The target is a DUF4031 domain-containing protein.

Target sequence: MTVYIDPPAWPGHGRMWSHLVSDASFDELHAFAARLGVPRRAFERDHYDIPEHRYADAVRAGAVEVGSREVVRLLRAAGLRRRKGRAQRRSS

Starting antibody Fv, with its heavy chain (HC) and light chain (LC) each numbered sequentially: VH: QVQLVQSGAEVKKPGSSVKVSCKASGYTSINSKVSWVRQAPGQGLEYLGIIYLYSGFTNYNEKFKGRVTITADKSTSTAYMELSSLRSEDTAVYYCARQSFYSRNGEYGKEVWGQGTMVTVSS VL: DVVMTQSPLSLPVTLGQPASISCRSSQSLQDDDGVNGLYWFQQRPGQSPRRLIYEGSKRDSGVPDRFSGSGSGTDFTLKISRVEAEDVGVYYCMQSLQFPYTFGQGTKLEIK

All structures and effects on binding described here are predicted by computation, not measured.

The first variant changes Y to Q at HC position 54, and computed binding goes down sharply. In the starting design, which serves as the template, this CDR-H2 tyrosine rests against target P7 and hydrogen bonds to the backbone of target S68. The variant cannot be placed reliably on the target, which suggests that a flexible amide is a poor substitute for the phenol ring.

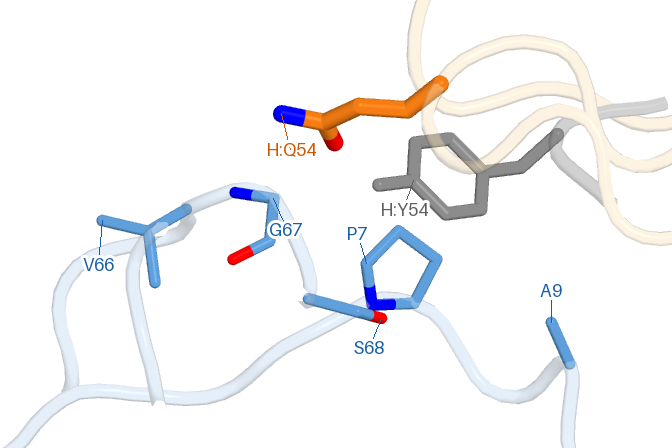
Y (gray) to Q (orange) at HC position 54, with target P7, A9, G67 and S68 in blue. Only one of the repeated predictions is pictured each time, with dashes for its possible hydrogen bonds; a bond that most other predictions lack is treated as absent in the text.

Combining Y to V at HC position 52 with F to M at HC position 57 gives a large predicted loss. HC Y52 lies against target M16 and E52 and hydrogen bonds to the latter, while HC F57 covers target P11 and M16. No dependable binding mode emerges. Losing the aromatic cover over the methionine is a plausible cause, though the mutations cannot be judged separately.

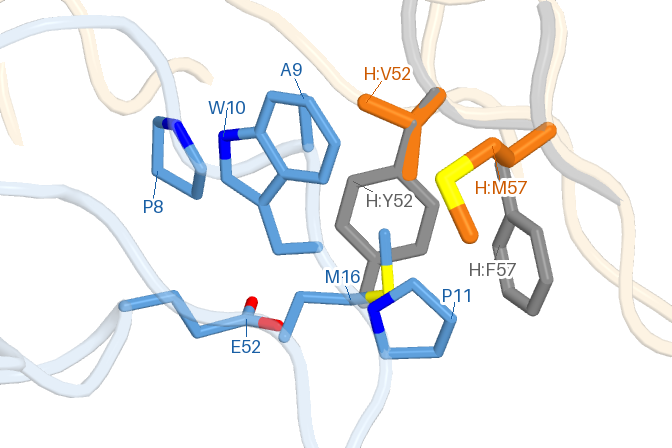
Y to V at HC position 52 and F to M at HC position 57, overlaid on the template pose, with target P11, M16 and E52.

F to V at HC position 101, together with Y to W at HC position 102, is strongly disfavored by the calculation. In the template's CDR-H3, F101 contacts target P8, E52 and Y55, and HC Y102 lies along the target helix at Y55, A56 and V59. The variant's placement is uncertain. Valine may leave a gap, or tryptophan may crowd the helix.

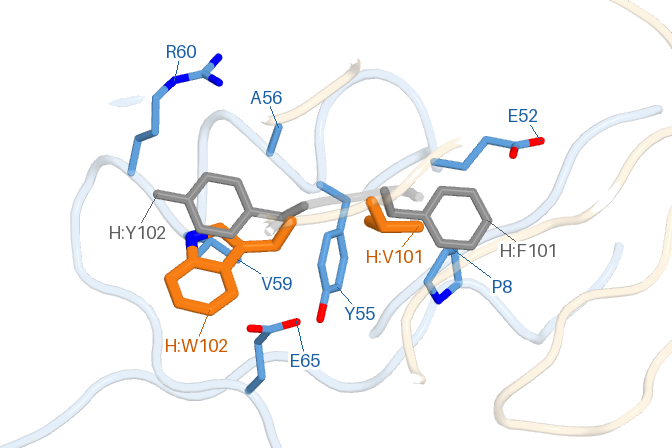
F to V at HC position 101 and Y to W at HC position 102, with target P8, E52, Y55, A56 and V59.

With Y to P at HC position 52 and D to S at LC position 33, computed binding falls steeply. LC D33 only grazes target P51, H53 and R54 in this template, whereas HC Y52 is closely engaged. Proline removes that ring and could distort CDR-H2, but the variant yields no reliable complex in which to assign the loss.

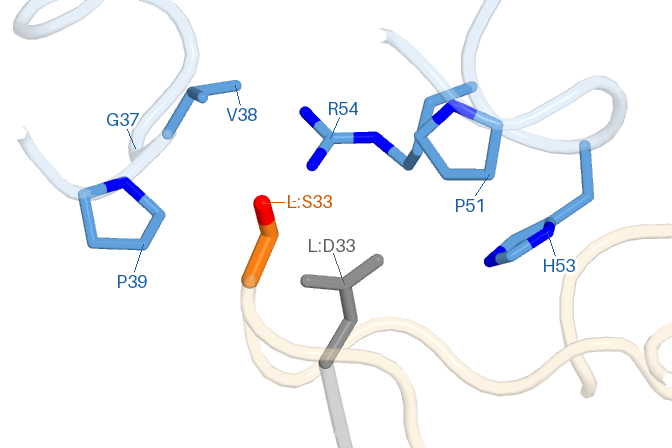
D to S at LC position 33, with target P51, H53 and R54.

Y to L at HC position 54 plus F to Y at HC position 101 is predicted to weaken binding greatly. Leucine cannot supply a side-chain hydrogen bond to target S68, and the added hydroxyl may fit poorly among target P8, E52 and Y55. Both explanations are tentative, because the modelled complex is unreliable. The starting design remains the template.

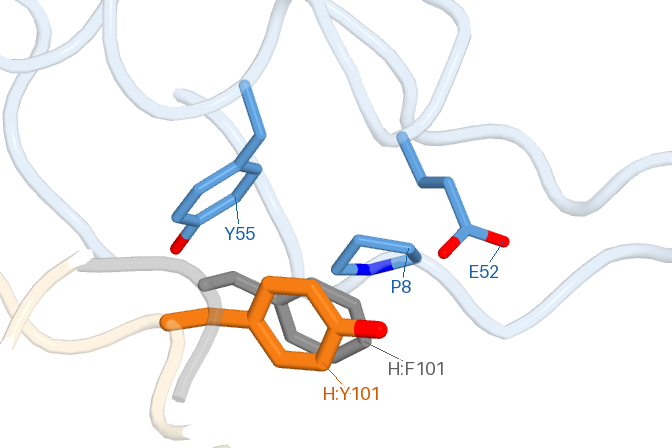
F to Y at HC position 101, overlaid on the template pose, with target P8, E52 and Y55.

V to L at LC position 35 and E to Q at LC position 55 together leave computed binding about the same. Leucine keeps the valine's contact with target H53 and also reaches target R54. Glutamine hydrogen bonds to the backbone of target H53, a residue the glutamate only brushes. These added contacts bring no evident advantage, and neither mutation is kept.

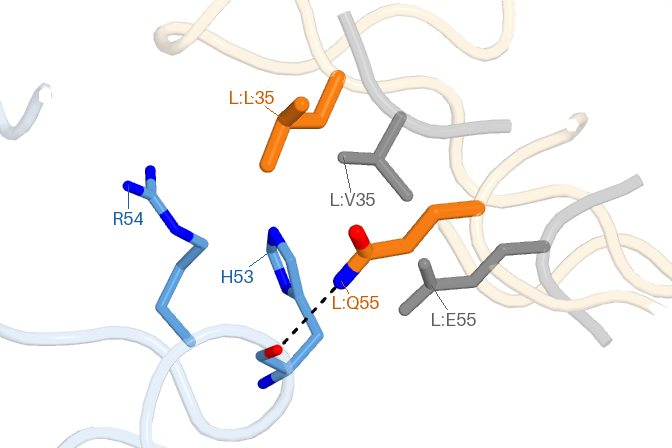
V to L at LC position 35 and E to Q at LC position 55, with target H53 and R54.

Changing D to Y at LC position 31 produces a large predicted gain. The CDR-L1 aspartate forms a salt bridge with target R15 and a hydrogen bond to target H53. Tyrosine gives up those bonds and packs against both side chains, while nearby LC D33 gains a salt bridge to target R54. A broad ring probably suits the flat guanidinium and imidazole groups, and it is less costly to remove from water than a carboxylate. This variant becomes the template.

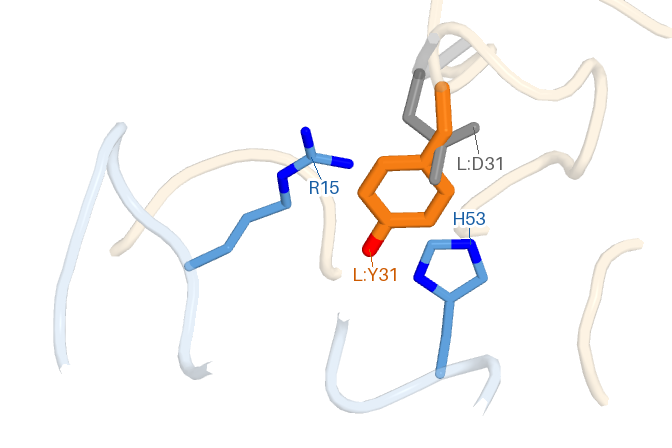
D to Y at LC position 31, with target R15 and H53.

L to Y at LC position 97 is essentially neutral in the calculation. The CDR-L3 leucine skims target G14, and tyrosine makes similarly glancing contact with target G14 and R15. The ring seems too peripheral to add useful packing, and the template is unchanged.

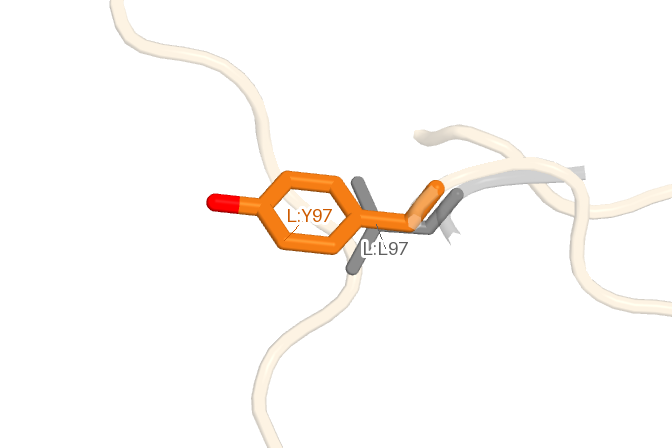
L to Y at LC position 97, with no target residue near enough to be drawn.

After L to F at LC position 97, computed binding stays about level. Like leucine, phenylalanine only just reaches target G14, consistent with a side chain at the rim of the interface. The mutation is not adopted.

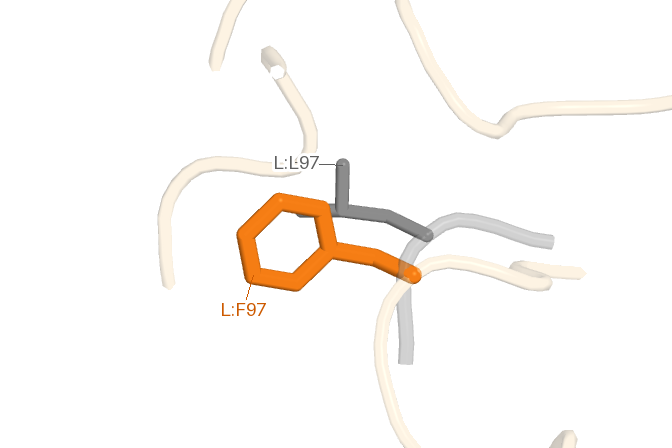
L to F at LC position 97, with no target residue within drawing range.

Y to F at HC position 54 causes a large predicted loss. The ring still meets target P7 and also contacts target G67 and S68, but the hydrogen bond to the S68 backbone disappears. HC N31 loses its bond to target Y55 and HC S55 its contact with target A9, although HC S103 gains a hydrogen bond to target E65. Since only a hydroxyl is removed, that group appears to hold this region in register. The template keeps its tyrosine.

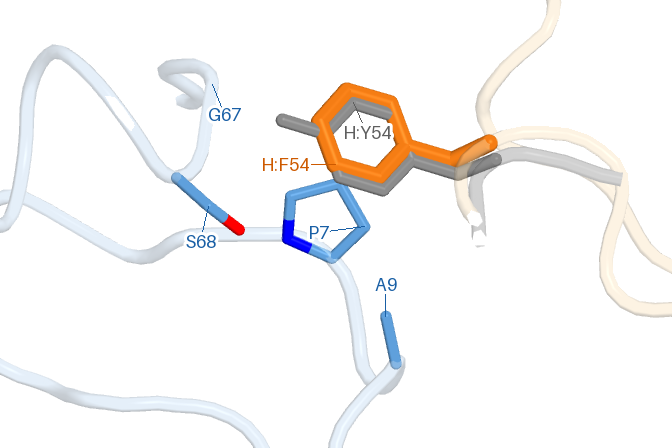
Y to F at HC position 54, with target P7, A9, G67 and S68.

A variant carrying F to Y at HC position 57 and F to L at LC position 99 is favored by the calculation. HC Y57 covers target P11 and M16 just as phenylalanine does. LC F99 has no persistent target contact, but LC L99 forms a main-chain hydrogen bond with the backbone of target G14, and LC Q98 settles against the same glycine. The smaller side chain may let CDR-L3 approach more closely, although neither mutation is tested alone. Both enter the template.

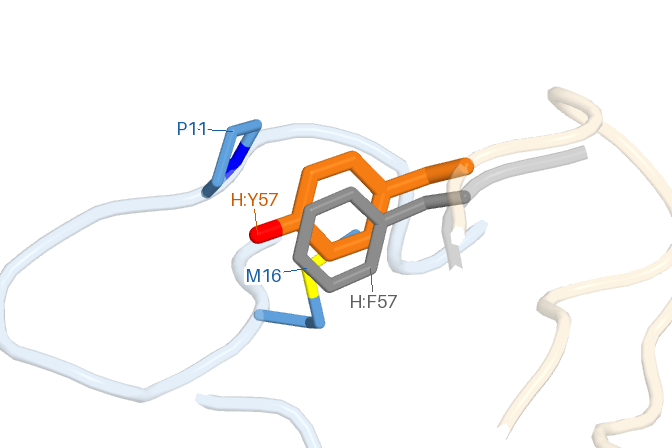
F to Y at HC position 57, with target P11 and M16.

Mutating D to G at LC position 33 is predicted to weaken binding. The aspartate now hydrogen bonds to target H53 and pairs with target R54, whereas glycine makes no lasting contact. The loss probably reflects removal of a negative charge beside this basic patch, perhaps with added loop flexibility. Aspartate is retained.

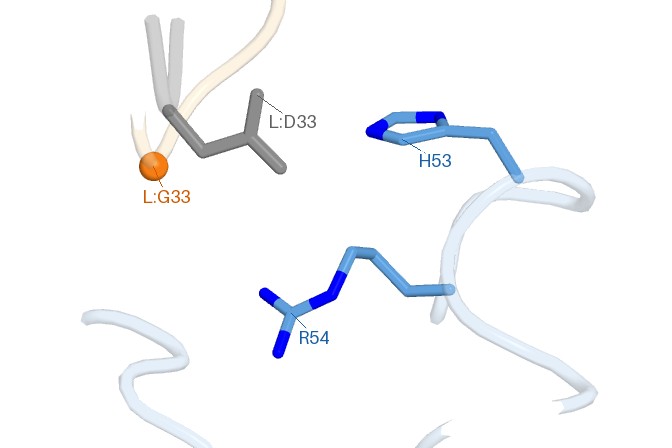
D to G at LC position 33, with target H53 and R54.

Y to W at HC position 108 makes little difference to computed binding. Tyrosine sits against target A56, and the larger indole extends to target R60 as well. The extra reach along the helix apparently adds little, and tyrosine stays in the template.

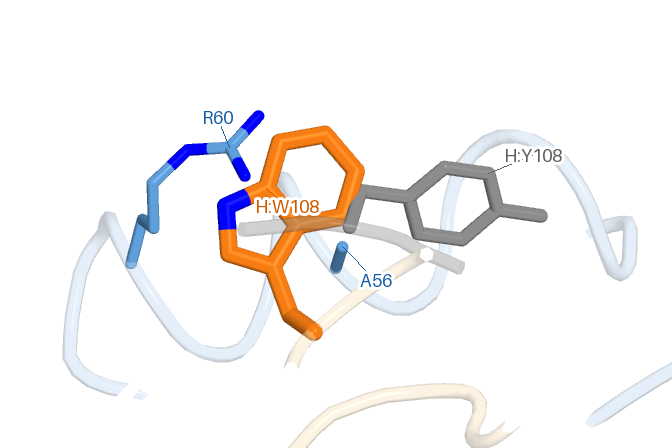
Y to W at HC position 108, with the template binder overlaid on the variant pose, beside target A56 and R60.

When N to F at HC position 31 is paired with L to T at LC position 99, computed binding goes down. Phenylalanine preserves the contact with target P7 and adds target E65, but lacks the asparagine's hydrogen bond to target Y55. LC T99 loses the backbone bond to target G14 and scarcely reaches it. Either missing bond could account for the decline, and both mutations are dropped.

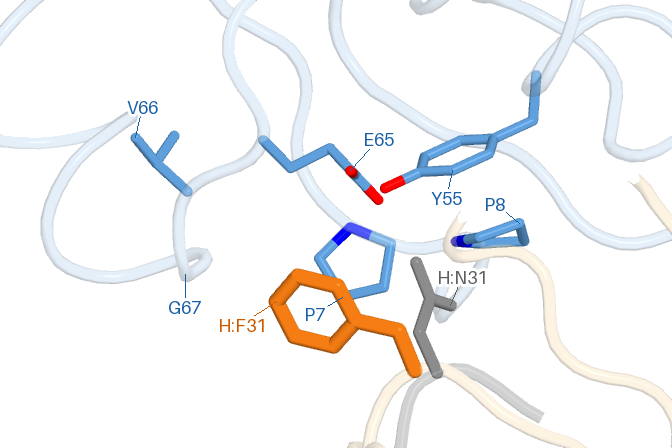
N to F at HC position 31, with target P7, Y55 and E65.

Y to R at HC position 102, combined with D to G at LC position 33, is disfavored by the calculation. In the current template's model, HC Y102 only brushes target E65. Arginine forms a salt bridge there and lies along target A56 and V59, while LC L97 gains contact with target R15. LC G33 again forfeits the bonds to target H53 and R54. That mutation gives a predicted loss on its own, so arginine evidently fails to offset it, and the template stands.

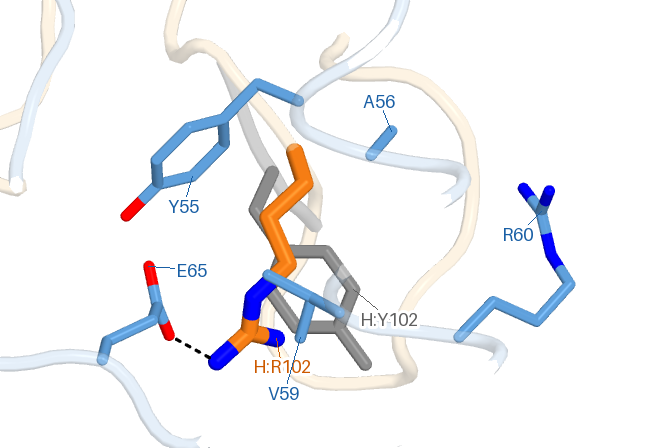
Y to R at HC position 102, with target A56, V59 and E65.

Y to N at LC position 31 and Q to S at LC position 98 together send computed binding far down. Asparagine touches target H53 but no longer covers target R15, and serine keeps little of the glutamine's contact with target G14. The result fits a preference for a large ring at LC position 31, although both mutations may contribute. Neither is carried forward.

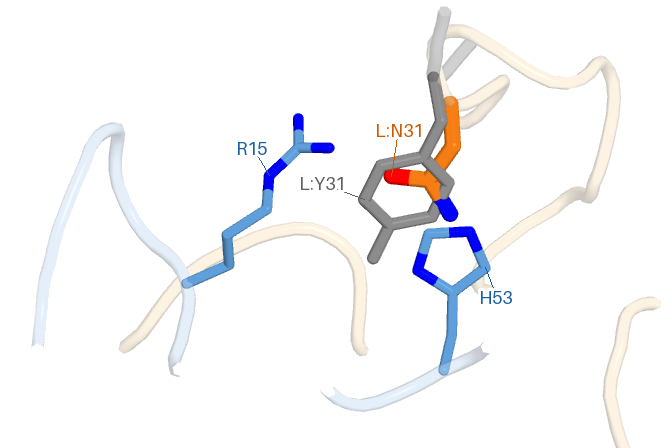
Y to N at LC position 31, with target R15 and H53.

For Y to V at HC position 52 with L to T at LC position 99, the calculation gives a large loss. Valine contacts target A9 in place of target M16 and E52. HC S55 trades packing on target A9 for a bond to its backbone, and HC N31 loses its bond to target Y55. At target G14, the backbone bond from LC position 99 and the packing of LC Q98 both disappear. The disruption is widespread and cannot be assigned to one mutation, so the template keeps both residues.

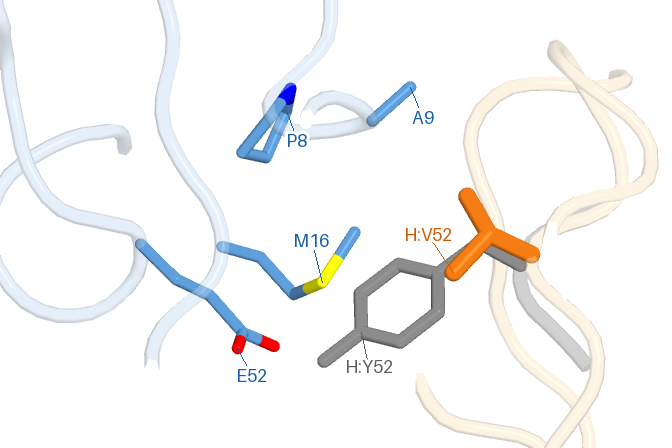
Y to V at HC position 52, with target P8, A9, M16 and E52.

S to P at HC position 100, together with L to Y at LC position 97, is predicted to strengthen binding. The contacts do not explain this. Neither residue at HC position 100 steadily engages the target. LC Y97 only skims target G14 and R15, lacking the backbone hydrogen bond that links LC L97 to R15 in this template, and HC Y108 loses contact with target A56. Proline may stiffen CDR-H3 in a useful shape, since the LC mutation alone is neutral on an earlier template, but its effect is not isolated. Both mutations are kept.

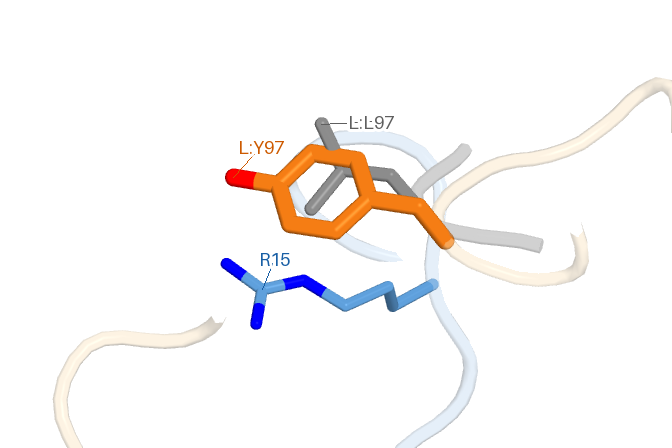
L to Y at LC position 97, with target R15.

This variant is the best overall, with a confidently modelled interface and a large predicted gain over the start. It carries F to Y at position 57 and S to P at position 100 in HC, and D to Y at position 31, L to Y at position 97 and F to L at position 99 in LC.

Final design: VH: QVQLVQSGAEVKKPGSSVKVSCKASGYTSINSKVSWVRQAPGQGLEYLGIIYLYSGYTNYNEKFKGRVTITADKSTSTAYMELSSLRSEDTAVYYCARQPFYSRNGEYGKEVWGQGTMVTVSS VL: DVVMTQSPLSLPVTLGQPASISCRSSQSLQYDDGVNGLYWFQQRPGQSPRRLIYEGSKRDSGVPDRFSGSGSGTDFTLKISRVEAEDVGVYYCMQSYQLPYTFGQGTKLEIK

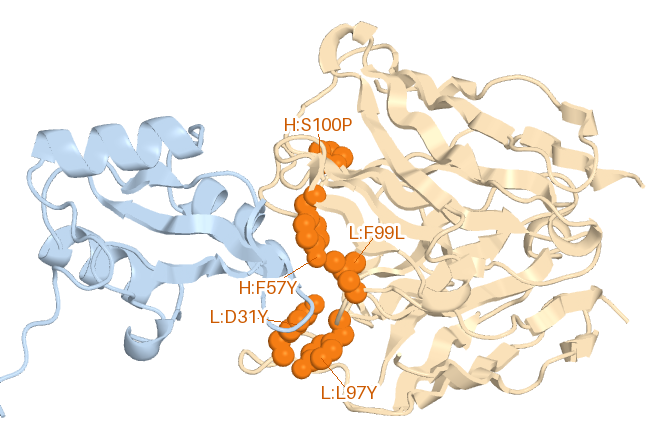
The whole final complex, with the target in pale blue, the binder in pale orange and side chains that differ from the start as orange spheres.

Against this target, the predictions favor aromatic packing secured by well-placed polar bonds. In CDR-H2, that means tyrosine at HC position 52 for target M16 and E52, tyrosine at HC position 54 for target P7 and the S68 backbone, and an aromatic ring at HC position 57 over target P11 and M16. HC F101 and Y102 cover target P8 and the helix around Y55. HC N31 bonds to target Y55, and HC K33, which is never varied, pairs with target E52.

On the LC side, the calculation prefers tyrosine at position 31 across target R15 and H53, and aspartate at position 33 beside target R54. The final model also pairs LC D32 with target R41 and holds the backbone of LC L99 against target G14. Proline at HC position 100 with tyrosine at LC position 97 is favored as a pair. The predictions argue against removing the hydroxyl of HC Y54 or cutting LC D33 back to glycine and, on evidence from paired mutations, against shrinking HC Y52 or LC Y31. Extra bulk alone at LC position 97 or HC position 108 brings no clear predicted benefit.